Engineer: The target is a predicted nucleic acid-binding protein with a PIN domain, from Moraxellaceae: MMINKPFAIDTNILVYAYNQGSPFHQKAGQFLSQKMTQFDEFGQLSICICQQSCIEFVHSITWHRLERPLTPQQAIDVIDYLQDCGLTIIHPKNTQITTFADLIKTHFSRNKIFDTAITATLKDNGINGIYTANTRDFTDYPFLTVINPLI

The starting design is a 70-residue minibinder: SREARRRNMLKMLAYMVKSARTGMKISYPDFFDPDDPLVKKLIEAGERGSSDEEAIERLMEKIVDKVEAQ

Backbone model:
């Protein structure tokens, strides 16, 4: 673990990077492209993404009310492209529901329950950092460093 | 590593060509200047549906060579 563990990127960073109508589109795209060319001494990128965040990305970027929504195939192509560049998708472990239950014992927020599920996956995988545009979604978890890369 | 960065820059250009072929708005990483004649030529090849993959690959190599020389 003591080697440079990556930071996860939250769904909204990826959505902004591919939502052409967002005022953060250029900044999020720049952040992502720079991170996708920054490798550690072991040849690994400094960022990763939760499986849940990939699914949420597909849901958000295909929304018909966006200015230019992606098709479902285009959304999958984005994920495939990022994986091809070396972005690791981290998956929930078989302990996720236990970790999730422990997290809600100390802090419960109904409207952030899916962010709590992401946090459980991060904790189980030893990921102690997240990039997000909405830092309030994750600030209640002391183990987690939360950074907004768009400001 | 330099080789890994180069490989990913080439993959980014290939994805930009794919985006141009499908009419998606092109997202330009900072290190690829949208006003660079080589970048413009690459995007135009994608927009017109060129099947000349060797020419596209040569353009991508030239663009990355230029970025690496900076």
């Amino acid at each position: 673990m003591m080697i440079n563990k990556p930071f996860a990127i939250d769904t909204n960073i990826l959505v902004y990077a591919y939502n052409q109508g967002s005022p953060f589109h250029q900044k999020a795209g720049q952040f992502l492209s720079q991170k996708m060319t920054q490798f550690d001494e072991f040849g690994q990128l400094s960022i990763c993404i939760c499986q849940q965040s990939c699914i949420e990305f597909v849901h958000s970027i295909t929304w018909h009310r966006l200015e230019r929504p992606l098709t479902p195939q285009q959304a999958i192509d984005v994920i495939d492209y990022l994986q091809d560049c070396g972005l690791t998708i981290i998956h929930p472990k078989n302990t996720q529901i236990t970790t999730f239950a422990d997290l809600i014992k100390t802090h419960f927020s109904r409207n952030k329950i899916f962010d709590t599920a992401i946090t459980a996956t991060l904790k189980d995988n030893g990921i102690n950092g997240i990039y997000t545009a909405n830092t309030r979604d994750f600030t209640d978890y002391p183990f987690l460093t939360v950074i907004n890369p768009l400001i | 590593s330099r080789e890994a960065r180069r490989r990913n820059m080439l993959k980014m250009l290939a994805y930009m060509v794919k985006s141009a072929r499908t009419g998606m708005k092109i997202s330009y990483p900072d290190f690829f200047d949208p006003d660079d004649p080589l970048v413009k030529k690459l995007i135009e090849a994608g927009e017109r549906g060129s099947s000349d993959e060797e020419a596209i690959e040569r353009l991508m190599e030239k663009i990355v060579d230029k970025v690496e020389a900076q």

Where do they meet?

Analyst: The binder's first helix lies against target Met36, Thr37, Phe39, Asp77, Tyr81, Asp84 and Cys85. The following loop reaches target Gln20, Gln30, Ser33, Thr37, Leu70 and Gln74. All structures and outcomes here are computed, with no measurements behind them.

Engineer: The first candidate changes binder Tyr15 to Trp, Lys18 to Leu and Phe31 to Trp. The originals touch target Tyr81, Asp77 and Thr37, respectively. Is it worth adopting?

Analyst: No, predicted binding declines sharply. No reliable pose emerges, and the three effects cannot be separated.

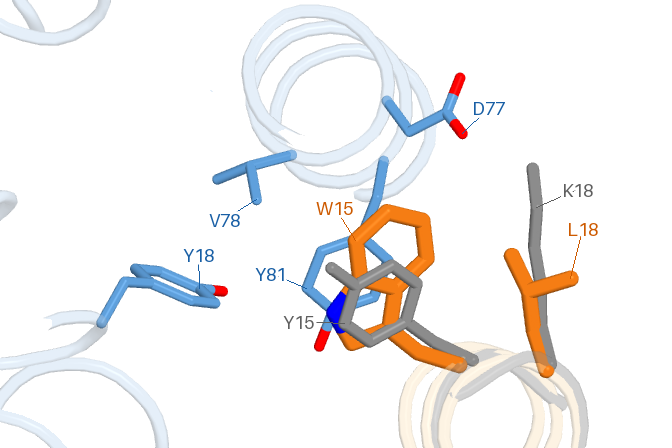
Binder Tyr15 to Trp and Lys18 to Leu on the earlier pose, with old side chains gray, new ones orange, and target Tyr18, Asp77, Val78 and Tyr81 blue. Here and below, any dashes link polar atoms that lie close in one sampled model; only those that persist from model to model count as bonds in the text.

Engineer: True or false: Phe31 to Thr alone, where the binder's loop rests on target Thr37, favors binding.

Analyst: False; it is predicted to disfavor binding strongly. The binder has no clear placement, perhaps because threonine lacks the ring's broad packing surface.

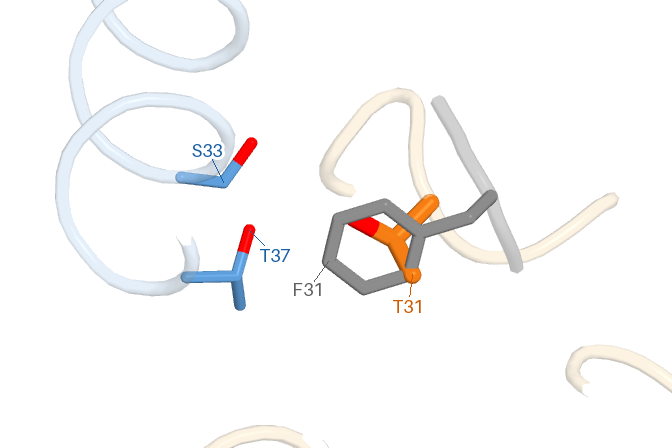
Binder Phe31 to Thr on the earlier pose, with target Ser33 and Thr37.

Engineer: Binder Met24, in the loop, lies against target Leu70 and Gln74. Can Met24 to Gln out-bind the incumbent, our best design so far?

Analyst: No, it falls far short in the prediction, with no dependable pose. Glutamine is similar in length but polar, which probably suits the target's leucine poorly.

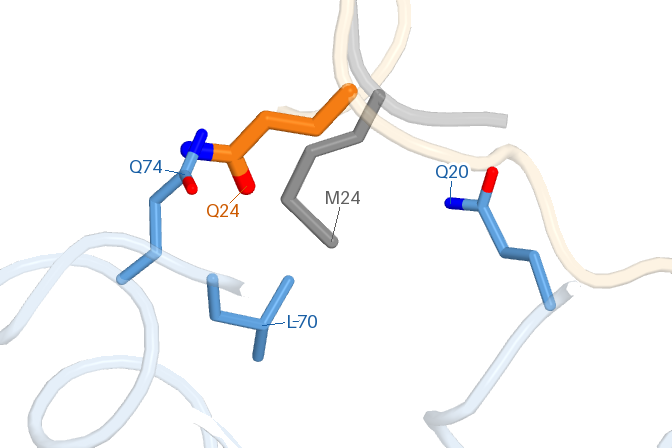
Binder Met24 to Gln on the earlier pose, with target Gln20, Leu70 and Gln74.

Engineer: Binder Lys18 forms a salt bridge with target Asp77, binder Pro29 touches target Ser33, and binder Asp30 hydrogen-bonds to target Gln30. Do Lys18 to His, Pro29 to Ala and Asp30 to Asn make a stronger partner?

Analyst: No, a much weaker one is expected. Its placement is uncertain; losing the charge pair or loosening the loop could contribute.

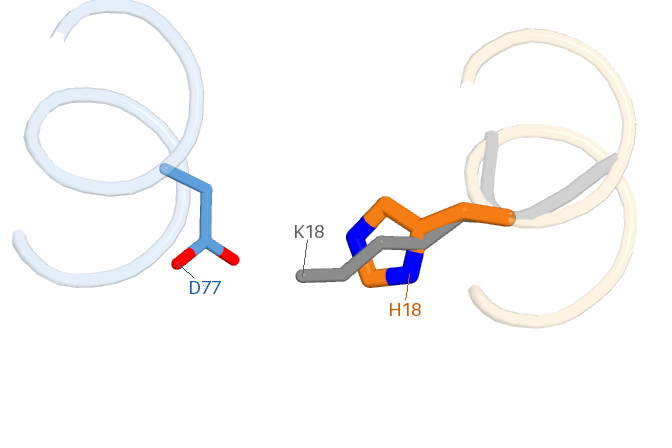
Binder Lys18 to His on the earlier pose, with target Asp77.

Engineer: Take binder Lys11 to Gln, Lys25 to Tyr and Phe31 to Met. The first lysine forms a salt bridge with target Asp84, the second touches target Gln20, and the phenylalanine meets target Thr37. Keep or drop?

Analyst: Drop it; modelled binding suffers badly. There is no trustworthy pose, and no single replacement can be blamed.

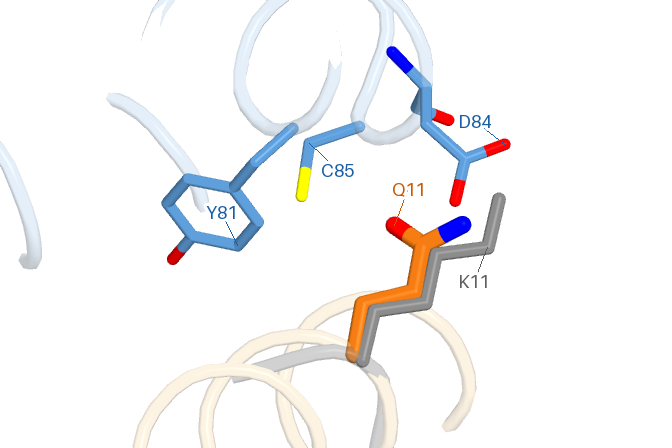
Binder Lys11 to Gln on the earlier pose, with target Tyr81, Asp84 and Cys85.

Engineer: Met12, on the binder's helix, nestles among target Ser33, Met36, Thr37 and Tyr81. Is Met12 to Arg worth adopting?

Analyst: No, computed binding declines steeply. The binder finds no settled position, plausibly because this partly hydrophobic patch would bury arginine's charge.

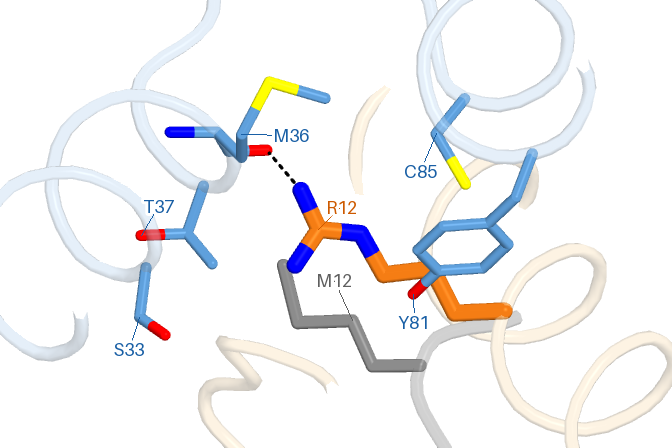
Binder Met12 to Arg, with target Ser33, Met36, Thr37, Tyr81 and Cys85.

Engineer: True or false: Tyr15 to Phe, where the binder's helix leans on target Tyr81, favors binding.

Analyst: True, by the prediction, and it becomes the incumbent. The ring now meets target Asp77 and Val78 as well, and binder Met24 gains target Tyr18. Shedding the hydroxyl probably lets the ring settle against nonpolar surface without burying a polar group.

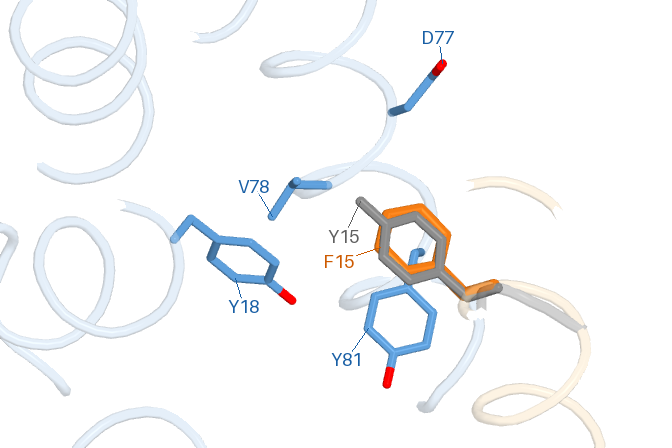
Binder Tyr15 to Phe, with target Tyr18, Asp77, Val78 and Tyr81.

Engineer: Tyr28, in the binder's loop, only grazes target Gln30. Can Tyr28 to Thr out-bind the incumbent?

Analyst: Yes, it is predicted to, and it carries forward. Its backbone hydrogen-bonds to target Gln30, while binder Asp30 loses a hydrogen bond there. Binder Ile26 picks up target Tyr18, which binder Met24 trades for target Val78. The smaller residue may let the loop reseat.

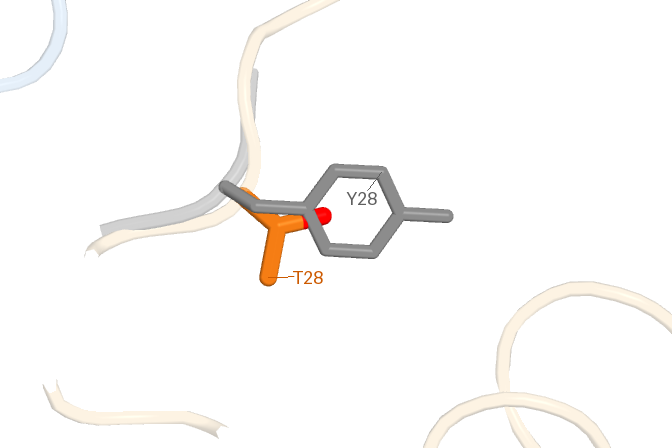
Binder Tyr28 to Thr, with no target residue near enough to draw.

Engineer: Binder Met12 still touches target Ser33, Met36, Thr37 and Tyr81. Does Met12 to Thr make a stronger partner?

Analyst: No, a far weaker one in the model. Threonine hydrogen-bonds to target Tyr81, but the pose shifts and the loop's backbone bonds to target Gln30 disappear. A short polar side chain apparently cannot replace methionine's packing.

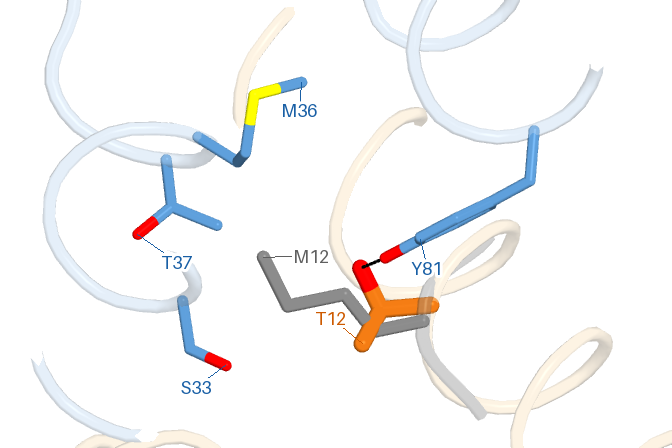
Binder Met12 to Thr, with target Ser33, Met36, Thr37 and Tyr81.

Engineer: Ser27, in the binder's loop, brushes target His25, Gln26, Gly29 and Gln30. Would you keep or drop Ser27 to Ile?

Analyst: Drop this candidate; predicted binding suffers greatly. Isoleucine contacts target Ala17, Tyr18, Leu32, Ser33 and Met36, and its backbone bonds to target Tyr18 and Tyr81. But the binder moves, its helix exchanges contacts, and its Asn8 loses a hydrogen bond to the backbone of target Met36. The local gain may impose a pose that suits the rest of this sequence poorly.

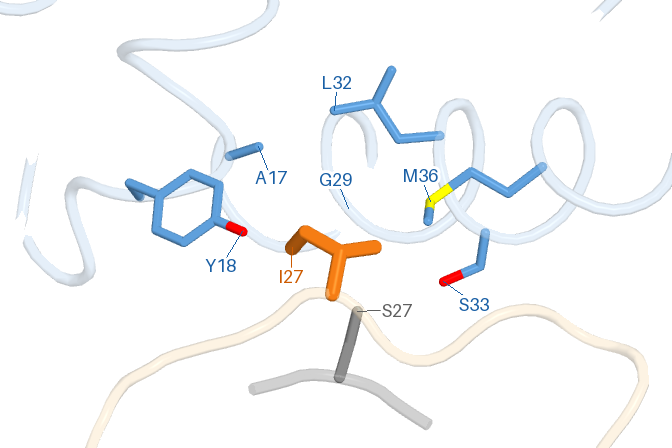
Binder Ser27 to Ile, the old binder laid onto the new pose, with target Ala17, Tyr18, Gly29, Leu32, Ser33 and Met36.

Engineer: Binder Lys11 and Lys18 pair with target Asp84 and Asp77, and binder Ile26 touches target Tyr18. Are Lys11 to His, Lys18 to Ala and Ile26 to His worth adopting together?

Analyst: No, expected binding declines heavily, leaving no credible pose. Giving up both salt bridges is a possible cause, though nothing isolates it.

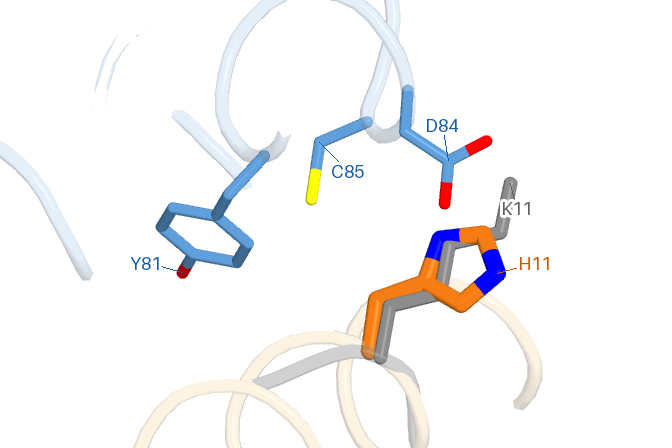
Binder Lys11 to His on the earlier pose, with target Tyr81, Asp84 and Cys85.

Engineer: True or false: binder Phe15 to Val, replacing the ring against target Asp77, Val78 and Tyr81, favors binding.

Analyst: False; the prediction strongly disfavors it. The placement is unresolved, and valine is probably too short to span that surface.

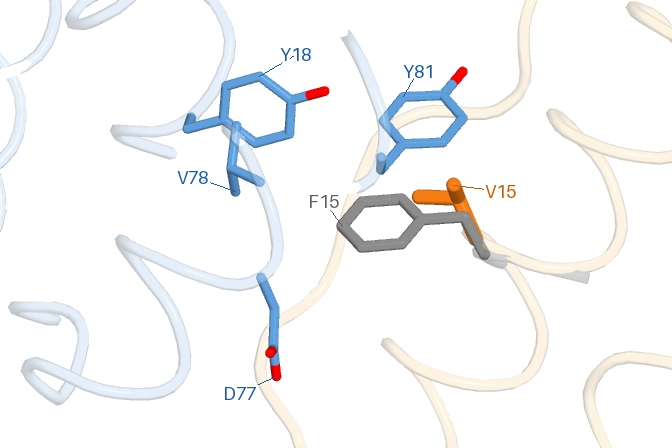
Binder Phe15 to Val on the earlier pose, with target Tyr18, Asp77, Val78 and Tyr81.

Engineer: Binder Ile26 rests on target Tyr18. Can Ile26 to Leu out-bind the incumbent?

Analyst: No, the predictions roughly tie, so isoleucine stays. Leucine keeps the same contact, suggesting either hydrophobic shape serves.

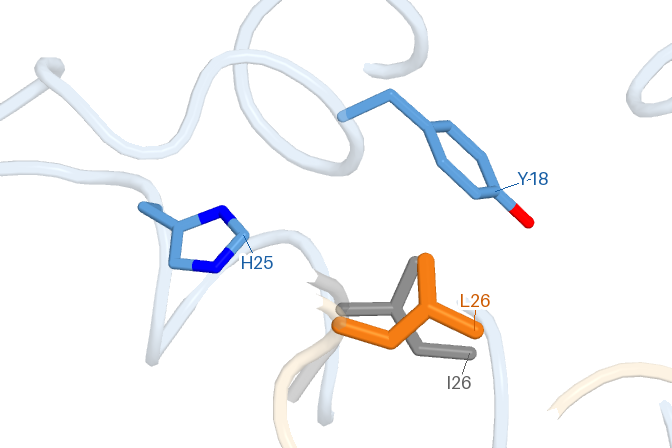
Binder Ile26 to Leu, with target Tyr18 and His25.

Engineer: Met9, on the binder's helix, hardly reaches target Thr37. Does Met9 to Ser make a stronger partner?

Analyst: No, a weaker one is predicted. Serine makes the same glancing touch, so the contacts do not explain it. It may support the helix less well.

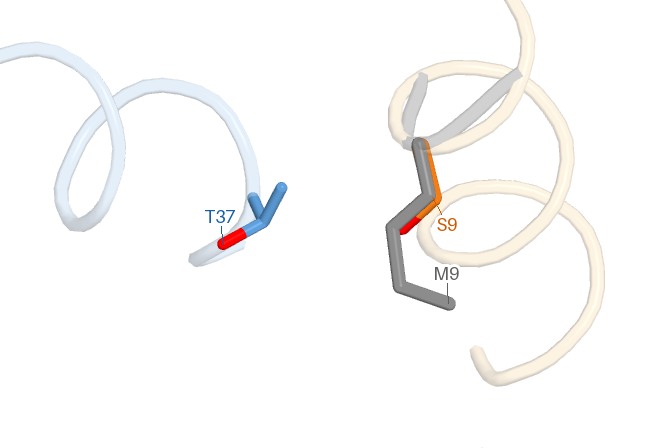
Binder Met9 to Ser, with target Thr37.

Engineer: Consider binder Asn8 to Ile, Lys25 to Pro and Ser27 to Ile. The asparagine bonds to the backbone of target Met36 and Cys85, the lysine touches target Gln20, and the serine skims the surface around target Gly29. Keep or drop?

Analyst: Keep it; computed binding improves, making this the incumbent. In a shifted pose, binder Ile8 lies against target Phe39 and Cys85, binder Pro25 against target Tyr18, Gln20 and His25, and binder Ile27 against target Ala17, Tyr18, Gly29 and Ser33. The backbones of binder Thr28 and Asp30 bond to target Ser33, though the helix loses some contacts. Since Ile27 alone fares badly, one or both companions probably accommodate it, perhaps by stiffening the loop or freeing the helix from asparagine's bonding geometry.

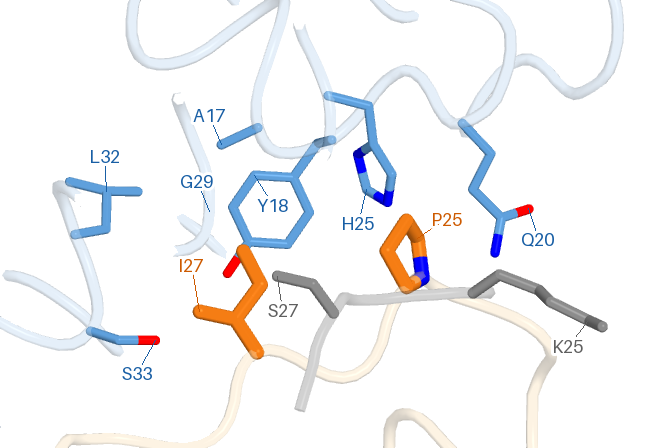
Binder Ser27 to Ile and Lys25 to Pro, with target Ala17, Tyr18, Gln20, His25, Gly29, Leu32 and Ser33.

Engineer: Binder Lys11 now only grazes target Tyr81, Asp84 and Cys85, binder Phe15 covers target Asp77, Val78 and Tyr81, and binder Thr28 bonds to target Ser33. Are Lys11 to His, Phe15 to Arg and Thr28 to Ser worth adopting?

Analyst: No, predicted binding drops severely, without a convincing pose. Putting a charge in the ring's place is a likely cause, but it is not tested alone.

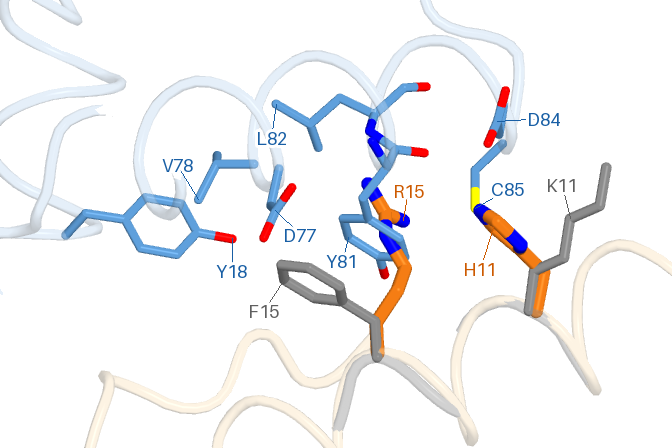
Binder Phe15 to Arg and Lys11 to His on the earlier pose, with target Tyr18, Asp77, Val78, Tyr81, Leu82, Asp84 and Cys85.

Engineer: Binder Asp30 touches target Ser33 and Gln34, bonding backbone to backbone with the serine. True or false: Asp30 to Ala favors binding.

Analyst: False; modelled binding is about unchanged, and aspartate stays. Alanine retains that bond and the contact with target Gln34, so the acidic group seems dispensable.

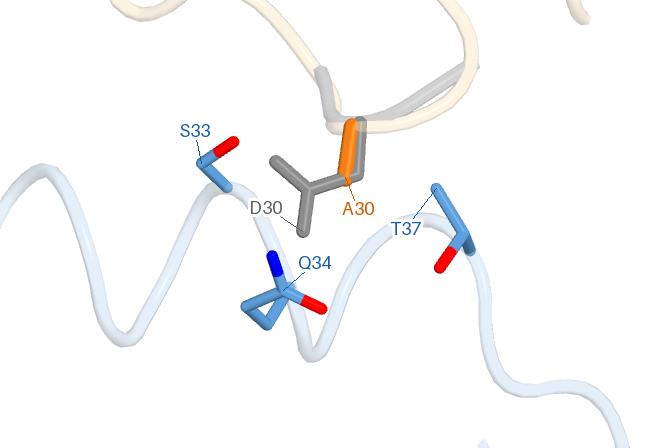
Binder Asp30 to Ala, with target Ser33, Gln34 and Thr37.

Engineer: Binder Phe31 sits against target Thr37 and Phe39. Can Phe31 to Leu out-bind the incumbent?

Analyst: No, it is predicted to fall far short, with no reliable placement. Hydrophobicity alone seems insufficient; the ring's size and flatness may matter.

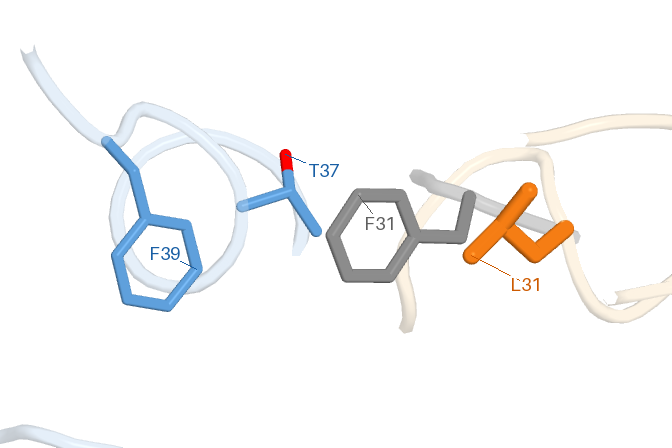
Binder Phe31 to Leu on the earlier pose, with target Thr37 and Phe39.

Engineer: Which design is best overall?

Analyst: The one carrying Asn8 to Ile, Tyr15 to Phe, Lys25 to Pro, Ser27 to Ile and Tyr28 to Thr: SREARRRIMLKMLAFMVKSARTGMPIITPDFFDPDDPLVKKLIEAGERGSSDEEAIERLMEKIVDKVEAQ

It is predicted to bind far better than the start, with a confidently modelled interface.

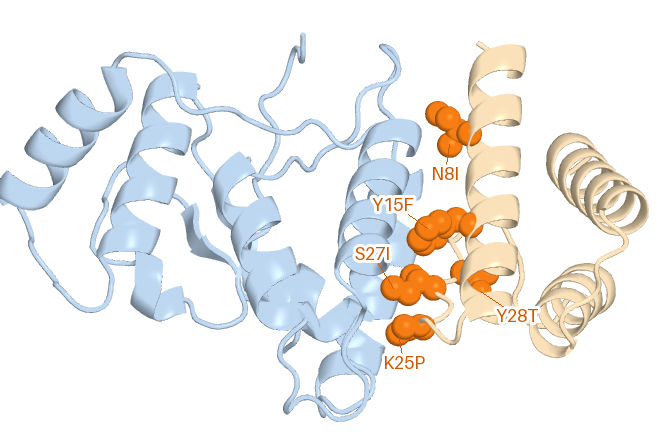
The final complex, target pale blue and binder pale orange, with side chains that differ from the start as orange spheres.

Engineer: What does this target want from a binder?

Analyst: The predictions favor a hydrophobic helix face, with binder Ile8, a long nonpolar Met12 and a Phe15 ring covering target Met36, Phe39, Val78, Tyr81 and Cys85. Binder Lys18 adds a salt bridge to target Asp77, though its value is never isolated.

In the binder's loop, they favor nonpolar Met24 against target Leu70 and aromatic Phe31 against target Thr37 and Phe39. Binder Pro25 and Ile27, around target Tyr18, are favored as a set with binder Ile8. Binder positions 28 and 30 hold target Ser33 through their backbones, with threonine preferred to tyrosine at 28 and alanine tolerated at 30.

They disfavor binder Ser9, Arg12 or Thr12, Val15, Gln24, Thr31 or Leu31, and Ile27 introduced alone.